# Designing a minibinder against a FIMAH domain-containing protein

Target, a FIMAH domain-containing protein from Micromonospora (possibly one domain of it): MSIRQQVETGQLNPDAAKDLHAKVDAIAKEIAEDDPDRAEEQIRKLRDKLSELLRGGKLTAGGYDTLSANVDRIAAELP

Starting binder: MEEQQEEKEKKKRRKLRDERILRILELLIEFVEFSEEIRRLFRRFERRWRRRQEEERRKRRKRRKKKS

Modelled complex:
């Protein structure tokens, strides 16, 4: 389930979704530039942001589990 | 002699790296469904990767046609 689908189903705050979108775009740039160390740093910041949104009530527990699984799939492909 | 083997190993590492980058970009596209930035990066990188693979195939054909 994508970030957009999480917003559409009421799982994720729309303003927070913009922040998450920007962070994922940054990760994609780091990957395309072959900078996996910076990508890992950005992934850690993304995980921290997801935790903040969960604690702040801007992301549901189900949404957190789904988005965290997506982040884990991406991180598993890093060297 | 060892220089040729090292060059082959470097090409293999670059190929594996490029394949990994494409897999990650594809996962990021699934994550952010409508990101034009990620889709643009993926298409640009995929075209470069395909072009390199086709050049390698053509170079191998030329070597096989030449006598050893």
């Amino acid at each position: 389930m994508s970030i957009r689908q999480q917003v559409e189903t009421g799982q994720l705050n729309p303003d927070a979704a913009k922040d998450l979108h920007a962070k994922v775009d940054a990760i994609a740039k780091e990957i395309a530039e072959d900078d996996p160390d910076r990508a890992e740093e950005q992934i850690r910041k993304l995980r921290d942001k997801l935790s903040e949104l969960l604690r702040g009530g801007k992301l549901t527990a189900g949404g957190y589990d789904t988005l965290s699984a997506n982040v884990d799939r991406i991180a598993a492909e890093l060297p | 002699m060892e220089e040729q083997q090292e060059e082959k190993e470097k090409k293999k590492r670059r190929k594996l790296r490029d394949e990994r980058i494409l897999r990650i970009l594809e996962l990021l596209i699934e994550f952010v469904e409508f990101s034009e930035e990620i889709r643009r990066l993926f298409r640009r990188f995929e075209r470069r990767w395909r072009r390199r693979q086709e050049e390698e195939r053509r170079k191998r054909r030329k070597r096989r046609k030449k006598k050893s």

All the structures and outcomes here are computed predictions, and none has been checked by experiment.

## The helical faces and the loop between them

L27R+F34M+L41A in the starting binder: keep or toss?

Toss; predicted binding worsens. In the parent sequence, meaning the best design so far, Leu27 on the first helix lies against the target's Arg73 and Ile74. The binder's loop residue Phe34 meets target Arg4, and its second-helix Leu41 covers target Ala28, Lys29 and Ala32. The variant cannot be placed reliably on the target, so its contacts are unknown. An arginine beside target Arg73 could be repelled, and alanine offers less surface than leucine, but neither effect is isolated.

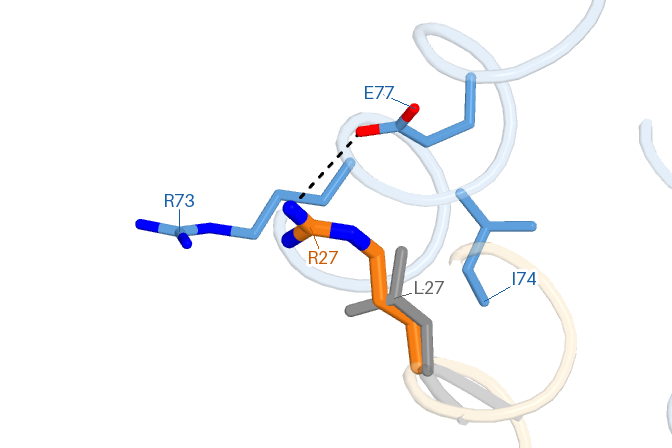
L27R beside target Arg73, Ile74 and Glu77, with the old side chain in gray, the new one in orange and target residues in blue. Here and below, any dashes link polar atoms that lie close in one sampled model; the description keeps to bonds found in a majority of the models.

How does binding shift, if at all, with I38K?

It is predicted to shift downward. Ile38, on the binder's second helix, rests against the target's Val24, Asp25 and Ala28. Lysine might in principle pair with that aspartate, but no dependable bound arrangement emerges. The cost of bringing a charge against the nonpolar valine and alanine probably outweighs any attraction.

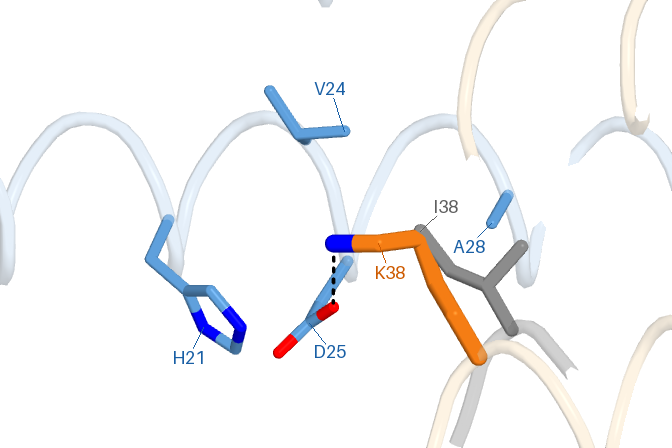
I38K with target His21, Val24, Asp25 and Ala28.

Would I21A+I24V+L25M bind any differently from the parent sequence?

Yes, more weakly, by prediction. All three first-helix residues converge on the target's Ile31, with binder Ile21 also reaching target Asp34, Ile24 reaching target Glu77, and Leu25 reaching target Ala28. The variant's position on the target is uncertain. Shortening two side chains and making the third more flexible plausibly loosens this cluster, even though it stays nonpolar.

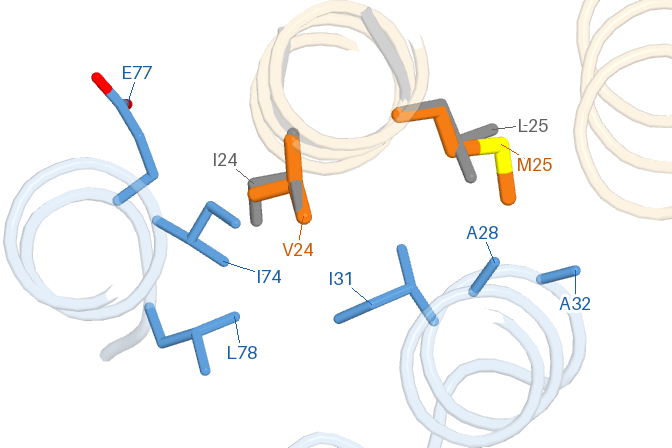
I24V and L25M among target Ala28, Ile31, Ile74 and Glu77.

Is L25N+E30L+E33Y one to keep or to toss?

Toss; modelled binding worsens. Binder Leu25 covers the target's Ala28 and Ile31, whose side chains offer asparagine no hydrogen-bond partner. Binder Glu30 forms a salt bridge with target Arg73, which leucine cannot do, and binder Glu33 hydrogen-bonds to target Ser2. Without a trustworthy structure for the variant complex, the polar residue at position 25 is a reasonable suspect but an unproven one.

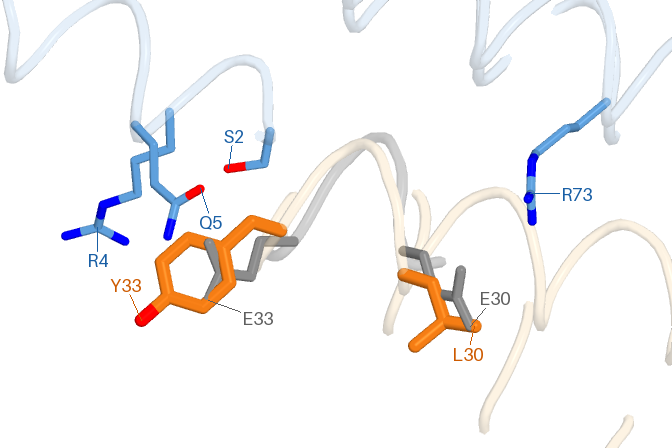
E33Y and E30L near target Ser2, Arg4 and Arg73.

## The end of the first helix and its neighbours

Which way, if either, does F31L move binding?

Upward, in the prediction, and this variant becomes the parent sequence. Binder Phe31 contacts the target's Ile3, Val24, Leu46, Leu67, Asn70, Val71 and Ile74. Leucine retains Ile3, Val24 and Asn70 from that set, along with the backbone-to-backbone hydrogen bond to target Ile3. The reduced contact does not explain the gain. Perhaps leucine fits between the target's helices with less strain than the bulky ring.

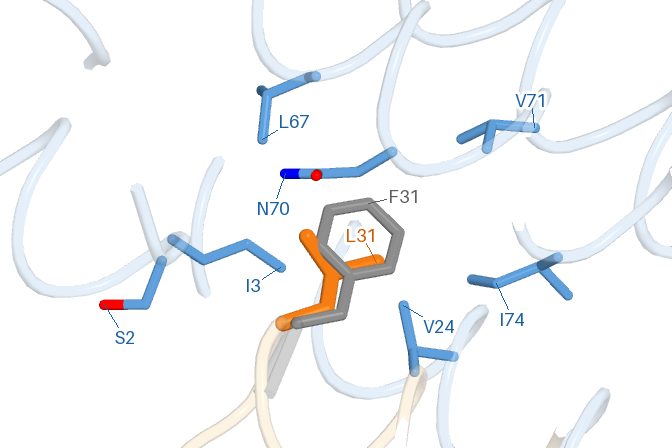
F31L among target Ile3, Val24, Leu67, Asn70, Val71 and Ile74.

Would F34G+S35L+K65D change how the binder holds the target?

Yes, the computed hold is weaker, and no bound position is well defined. In the binder's loop, Phe34 leans on target Arg4, while Ser35 touches target His21 and hydrogen-bonds to target Asp25. Glycine removes the ring, and leucine replaces a small hydroxyl-bearing side chain with nonpolar bulk. Binder Lys65 has no lasting target contact, so the loop substitutions are the likelier causes.

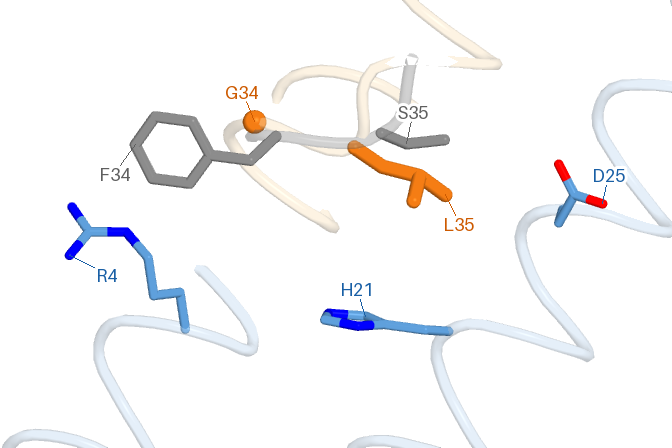
S35L and F34G near target Arg4, His21 and Asp25.

L28V: keep or toss, as far as binding goes?

Toss; predicted binding falls. Binder Leu28 sits centrally, touching Val24, Ile27 and Ala28 on one target helix and Ile74 on another. The variant's contacts cannot be assigned with confidence. Valine is probably too short to span the two helices, and its branching close to the backbone also suits a helix less well.

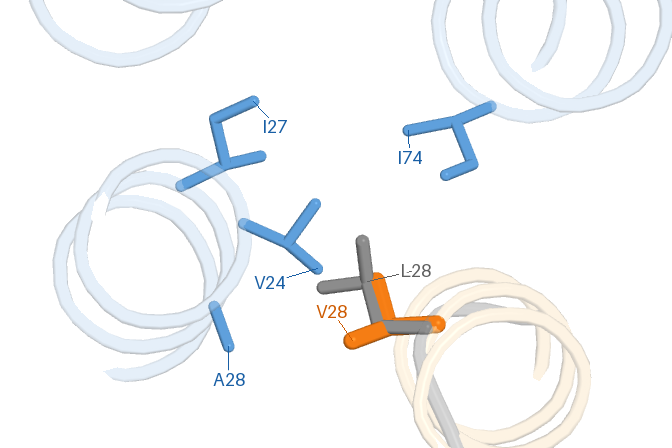
L28V with target Val24, Ile27, Ala28 and Ile74.

What happens to binding with L31Y+E33Q+L41P?

It drops sharply in the prediction, leaving no reliable picture of the complex. Tyrosine puts a large, polar-tipped ring where binder Leu31 meets target Ile3, Val24 and Asn70. Glutamine removes the charge with which binder Glu33 now pairs with target Arg4. Proline may distort the binder's second helix where Leu41 lies over target Ala28, Lys29 and Ala32. Any of these could contribute.

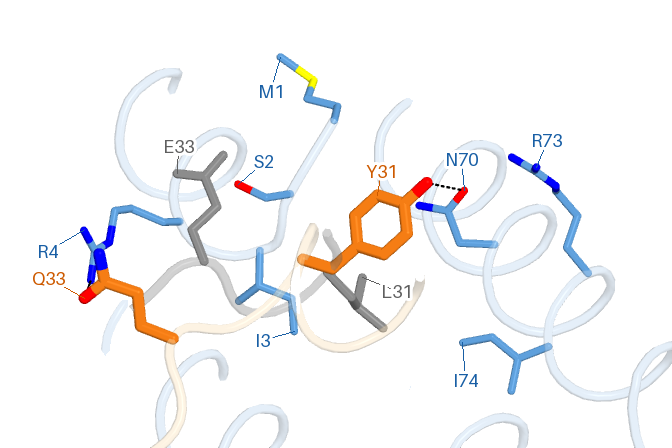
L31Y and E33Q near target Ser2, Ile3, Arg4, Asn70 and Ile74.

Would V32T bind any differently from the parent sequence?

Yes, it is expected to bind more weakly. Val32 closes the binder's first helix and touches the target's His21 and Val24. Threonine has nearly the same shape but exchanges a methyl group for a hydroxyl, and the variant has no convincing placement. In this parent sequence, the added polarity may be unwelcome beside the target's valine.

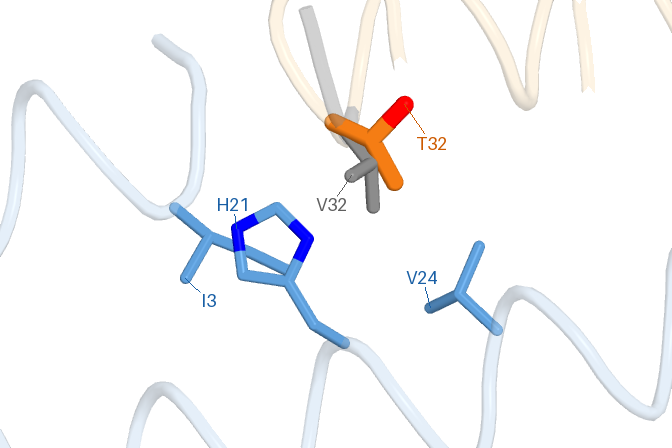
V32T beside target Ile3, His21 and Val24.

Should E33G be kept or tossed?

Kept; modelled binding improves, and the substitution joins F31L in the parent sequence. Binder Glu33 has a hydrogen bond to target Ser2 and a salt bridge to target Arg4, whereas glycine only grazes them. Binder Phe34 also slips away from that arginine. In exchange, binder Leu31 reaches target Ile74, and the backbone of binder Val32 hydrogen-bonds to that of target Arg4. Glycine's flexibility may let the end of the helix settle more comfortably.

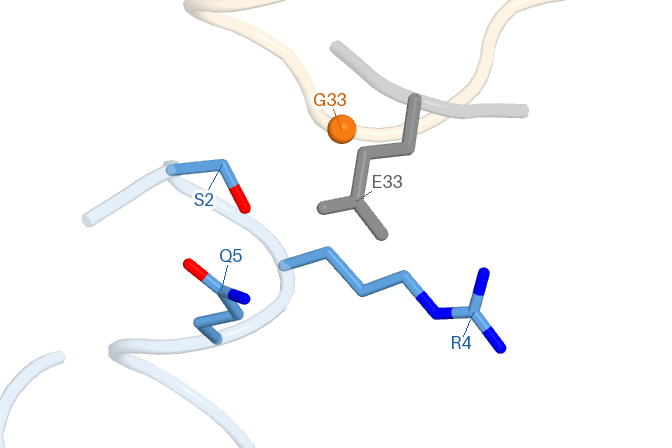
E33G near target Ser2, Arg4 and Gln5.

How does binding respond, if at all, to Q5E+L27M+V32T?

Predicted binding rises, and all three substitutions are carried forward. Binder Met27 keeps leucine's contacts with target Arg73 and Ile74 and extends to target Glu77. Binder Thr32 touches target His21 and Val24 but lacks valine's backbone bond to target Arg4, while position 5 stays clear of the interface. The binder's Ser35 loses its contacts with target His21 and Asp25, and its Glu37 eases off that aspartate.

Methionine's longer reach is a plausible source of the gain. Since V32T alone was unfavorable earlier, it is either offset here or better tolerated next to binder Gly33.

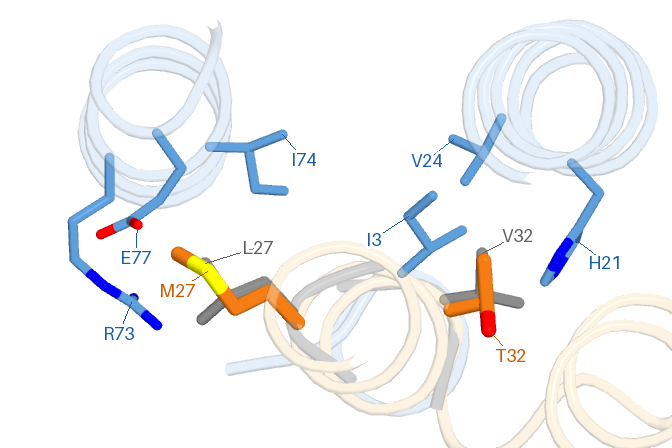
V32T and L27M with target His21, Val24, Arg73, Ile74 and Glu77.

## The charged rim and outlying positions

Would R20M+R23Y+L28P alter binding relative to the parent sequence?

Yes, it is predicted to be far weaker, with no dependable bound structure. Binder Arg20 rests on target Pro79, and binder Arg23 makes a salt bridge with target Glu77 that tyrosine cannot reproduce. Proline replaces the binder's central Leu28 and lacks the backbone NH that a helix needs. It is a strong suspect, given that even valine is unfavorable there, though the arginine losses may add to the damage.

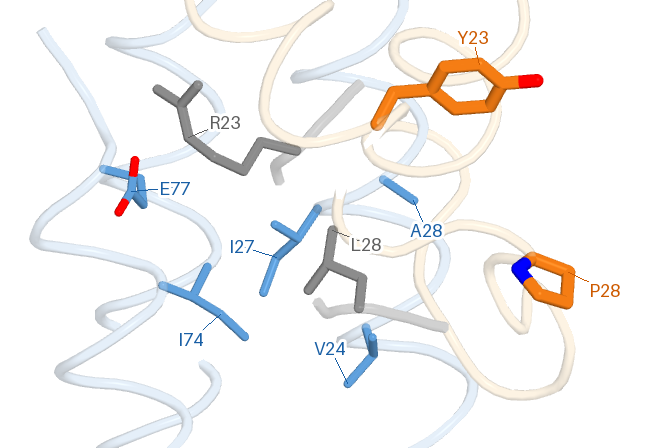
L28P and R23Y, laid onto the earlier design's pose, with target Val24, Ile27, Ala28, Ile74 and Glu77.

R23E+E30A+I38V: keep or toss?

Toss; computed binding worsens greatly. Binder position 23 goes from a salt bridge with target Glu77 to a like charge beside it. Binder Val38 keeps isoleucine's contact with target Ala28 but misses target Val24, and position 30 is marginal before and after. Binder Leu31 also loses target Val24 and binder Arg20 loses target Pro79, although binder Glu37 regains target Asp25. Repulsion and a looser nonpolar fit are both credible causes.

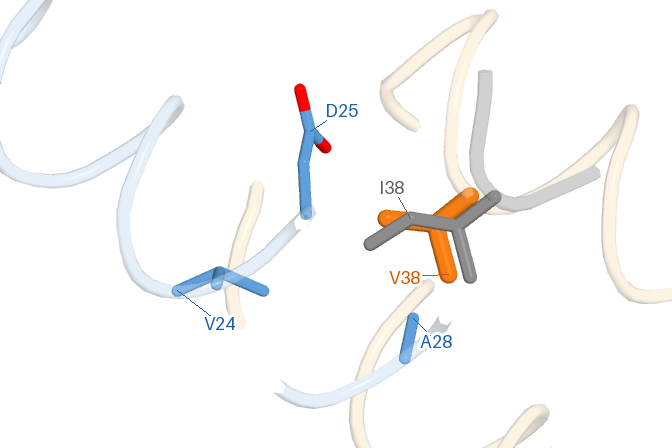
I38V beside target Val24, Asp25 and Ala28.

Does binding shift with R17D+M27W+E37Y?

It shifts steeply downward in the prediction. Arg17, on the binder's first helix, forms a salt bridge with target Asp34, whereas aspartate makes no lasting contact. Binder Trp27 touches the same residues as methionine, and binder Tyr37 lies against target Asp25. Binder Leu16 picks up target Asp34 and Leu78, binder Arg20 trades target Pro79 for a salt bridge to Glu77, and binder Leu31 loses target Ile74. The charge reversal may drive this rearrangement, but tryptophan's bulk cannot be excluded.

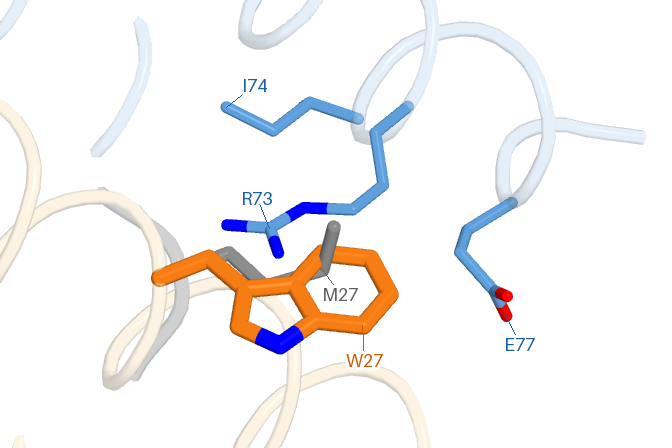
M27W against target Arg73, Ile74 and Glu77.

Would E30R+R39L+R61G bind any differently from the parent sequence?

Yes, more strongly as modelled, and this variant takes over as the parent sequence. Binder Glu30 by now only brushes target Ser2 and Arg73, and arginine brushes just the serine. Positions 39 and 61, on the binder's second helix, have no persistent target contact before or after. The gains appear at target Asp25, which acquires a hydrogen bond from binder Ser35 and contacts with binder Glu37 and Ile38. The benefit seems indirect and cannot be assigned to one substitution.

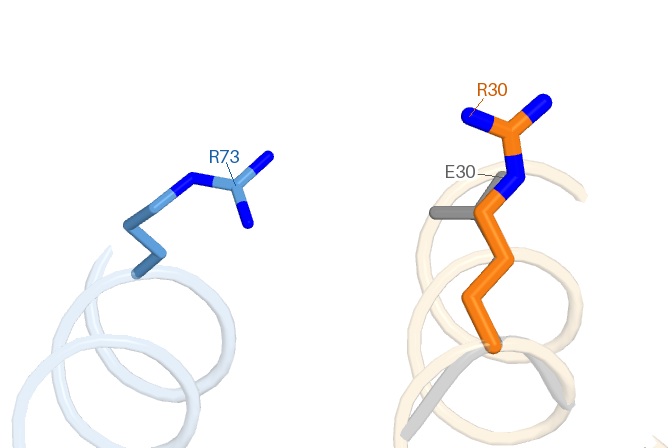
E30R near target Arg73.

Is R17Y worth keeping for binding?

No; predicted binding is much worse. Binder Tyr17 still touches target Asp34 and adds target Pro36 and Pro79, but it cannot form arginine's salt bridge. Binder Arg20 loses target Pro79, while binder Ser35 gains a hydrogen bond to target His21 and binder Leu41 reaches target Ala32. Together with the variant containing R17D, this suggests that positive charge at position 17 matters more than added surface.

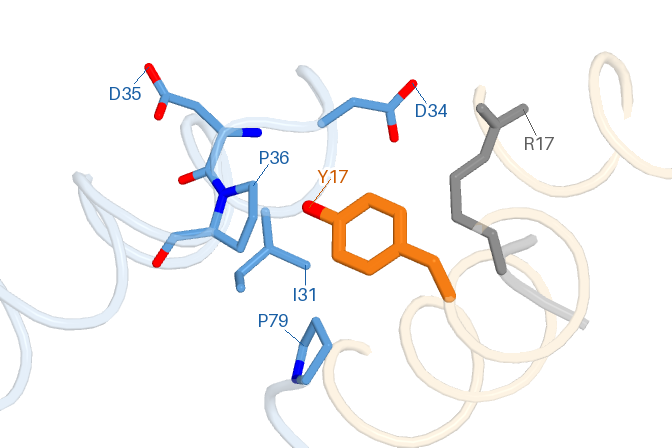
R17Y among target Ile31, Asp34, Pro36 and Pro79.

How does binding move, if at all, with E3S?

It is predicted to stay about level, so the parent sequence stands. Position 3 lies at the binder's N-terminal end, where neither glutamate nor serine engages the target. Binder Arg20 gains a contact with target Glu77, to no evident effect.

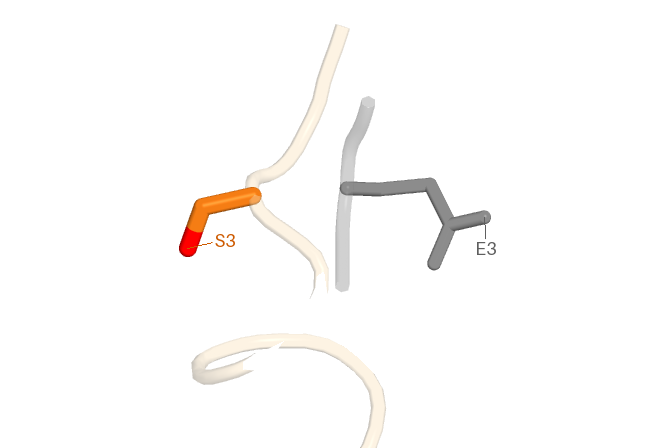
E3S, with no target residue close enough to be drawn.

Would R20L+L25T+F34W leave binding any different?

Yes, far weaker by prediction. Binder Leu20 touches target Glu77 in place of arginine's contact with target Pro79. Binder Thr25 gives up target Ala28 and scarcely reaches target Ile31, and binder Trp34 loses phenylalanine's faint contact with target Arg4. Losing leucine's nonpolar cover at position 25 may be costly, which fits the variants with methionine or asparagine there, although that position never changes alone.

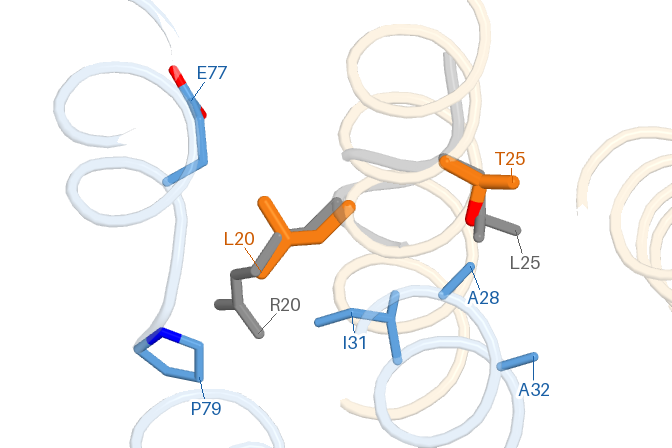
R20L and L25T with target Ala28, Ile31, Glu77 and Pro79.

L41K: keep or toss?

Either; expected binding is essentially unaffected, and the parent sequence retains leucine. Binder Lys41 preserves the contacts with target Ala28 and Lys29, presumably through its long hydrocarbon stem, and adds a salt bridge to target Asp25. Binder Ser35 meanwhile loses its hydrogen bond to that aspartate, and binder Arg20 picks up target Glu77. One polar interaction may simply replace another.

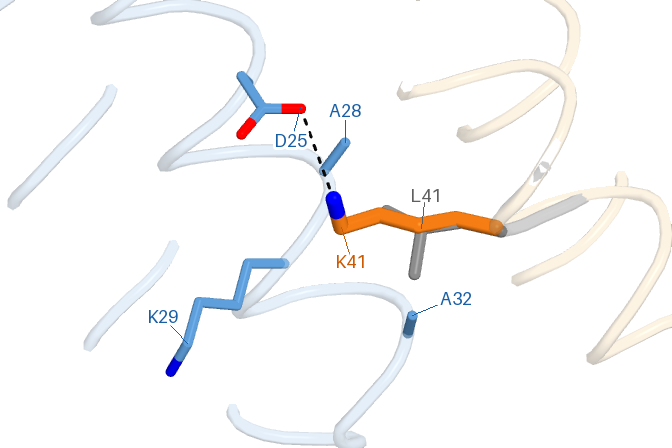
L41K beside target Asp25, Ala28, Lys29 and Ala32.

## The interface as a whole

The best design carries Q5E+L27M+E30R+F31L+V32T+E33G+R39L+R61G. It is predicted to bind far better than the starting binder, and its interface is modelled with confidence.

Its sequence: MEEQEEEKEKKKRRKLRDERILRILEMLIRLTGFSEEILRLFRRFERRWRRRQEEERRKRGKRRKKKS

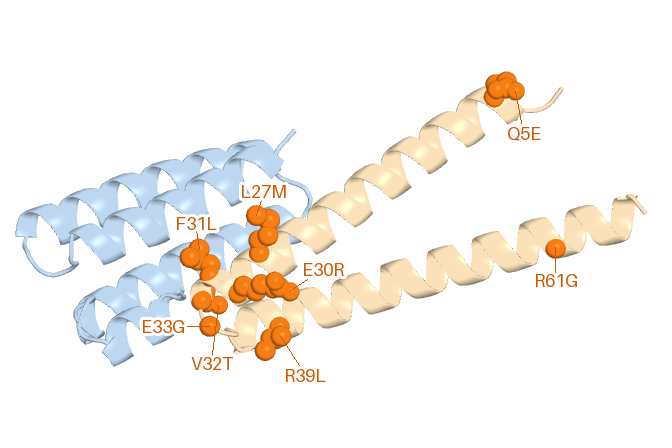
The whole final complex, with the target in pale blue, the binder in pale orange and the side chains that differ from the start as orange spheres.

The predictions favor a nonpolar core over the target's Val24, Ile27, Ala28, Ile31 and Ile74. Binder Leu28 and Ile38 have the most direct support, while the case for its Ile21, Ile24, Leu25 and Met27 rests on combined substitutions. At binder position 31, leucine is preferred to phenylalanine and keeps the backbone bond to target Ile3. In the binder's loop, the predictions favor glycine at 33, whose backbone bonds to target Arg4 in the best design, and are consistent with a small polar residue at 35 facing target Asp25.

At the rim, they favor arginine at binder position 17 opposite target Asp34 and, less directly, at 23 opposite target Glu77. Binder position 41 accepts leucine or lysine, and threonine at 32 fares well only alongside other substitutions. They argue against shortening the core side chains or making them polar, placing proline in the contacting helices, and giving up the rim's salt bridges, even for a side chain that touches more of the target.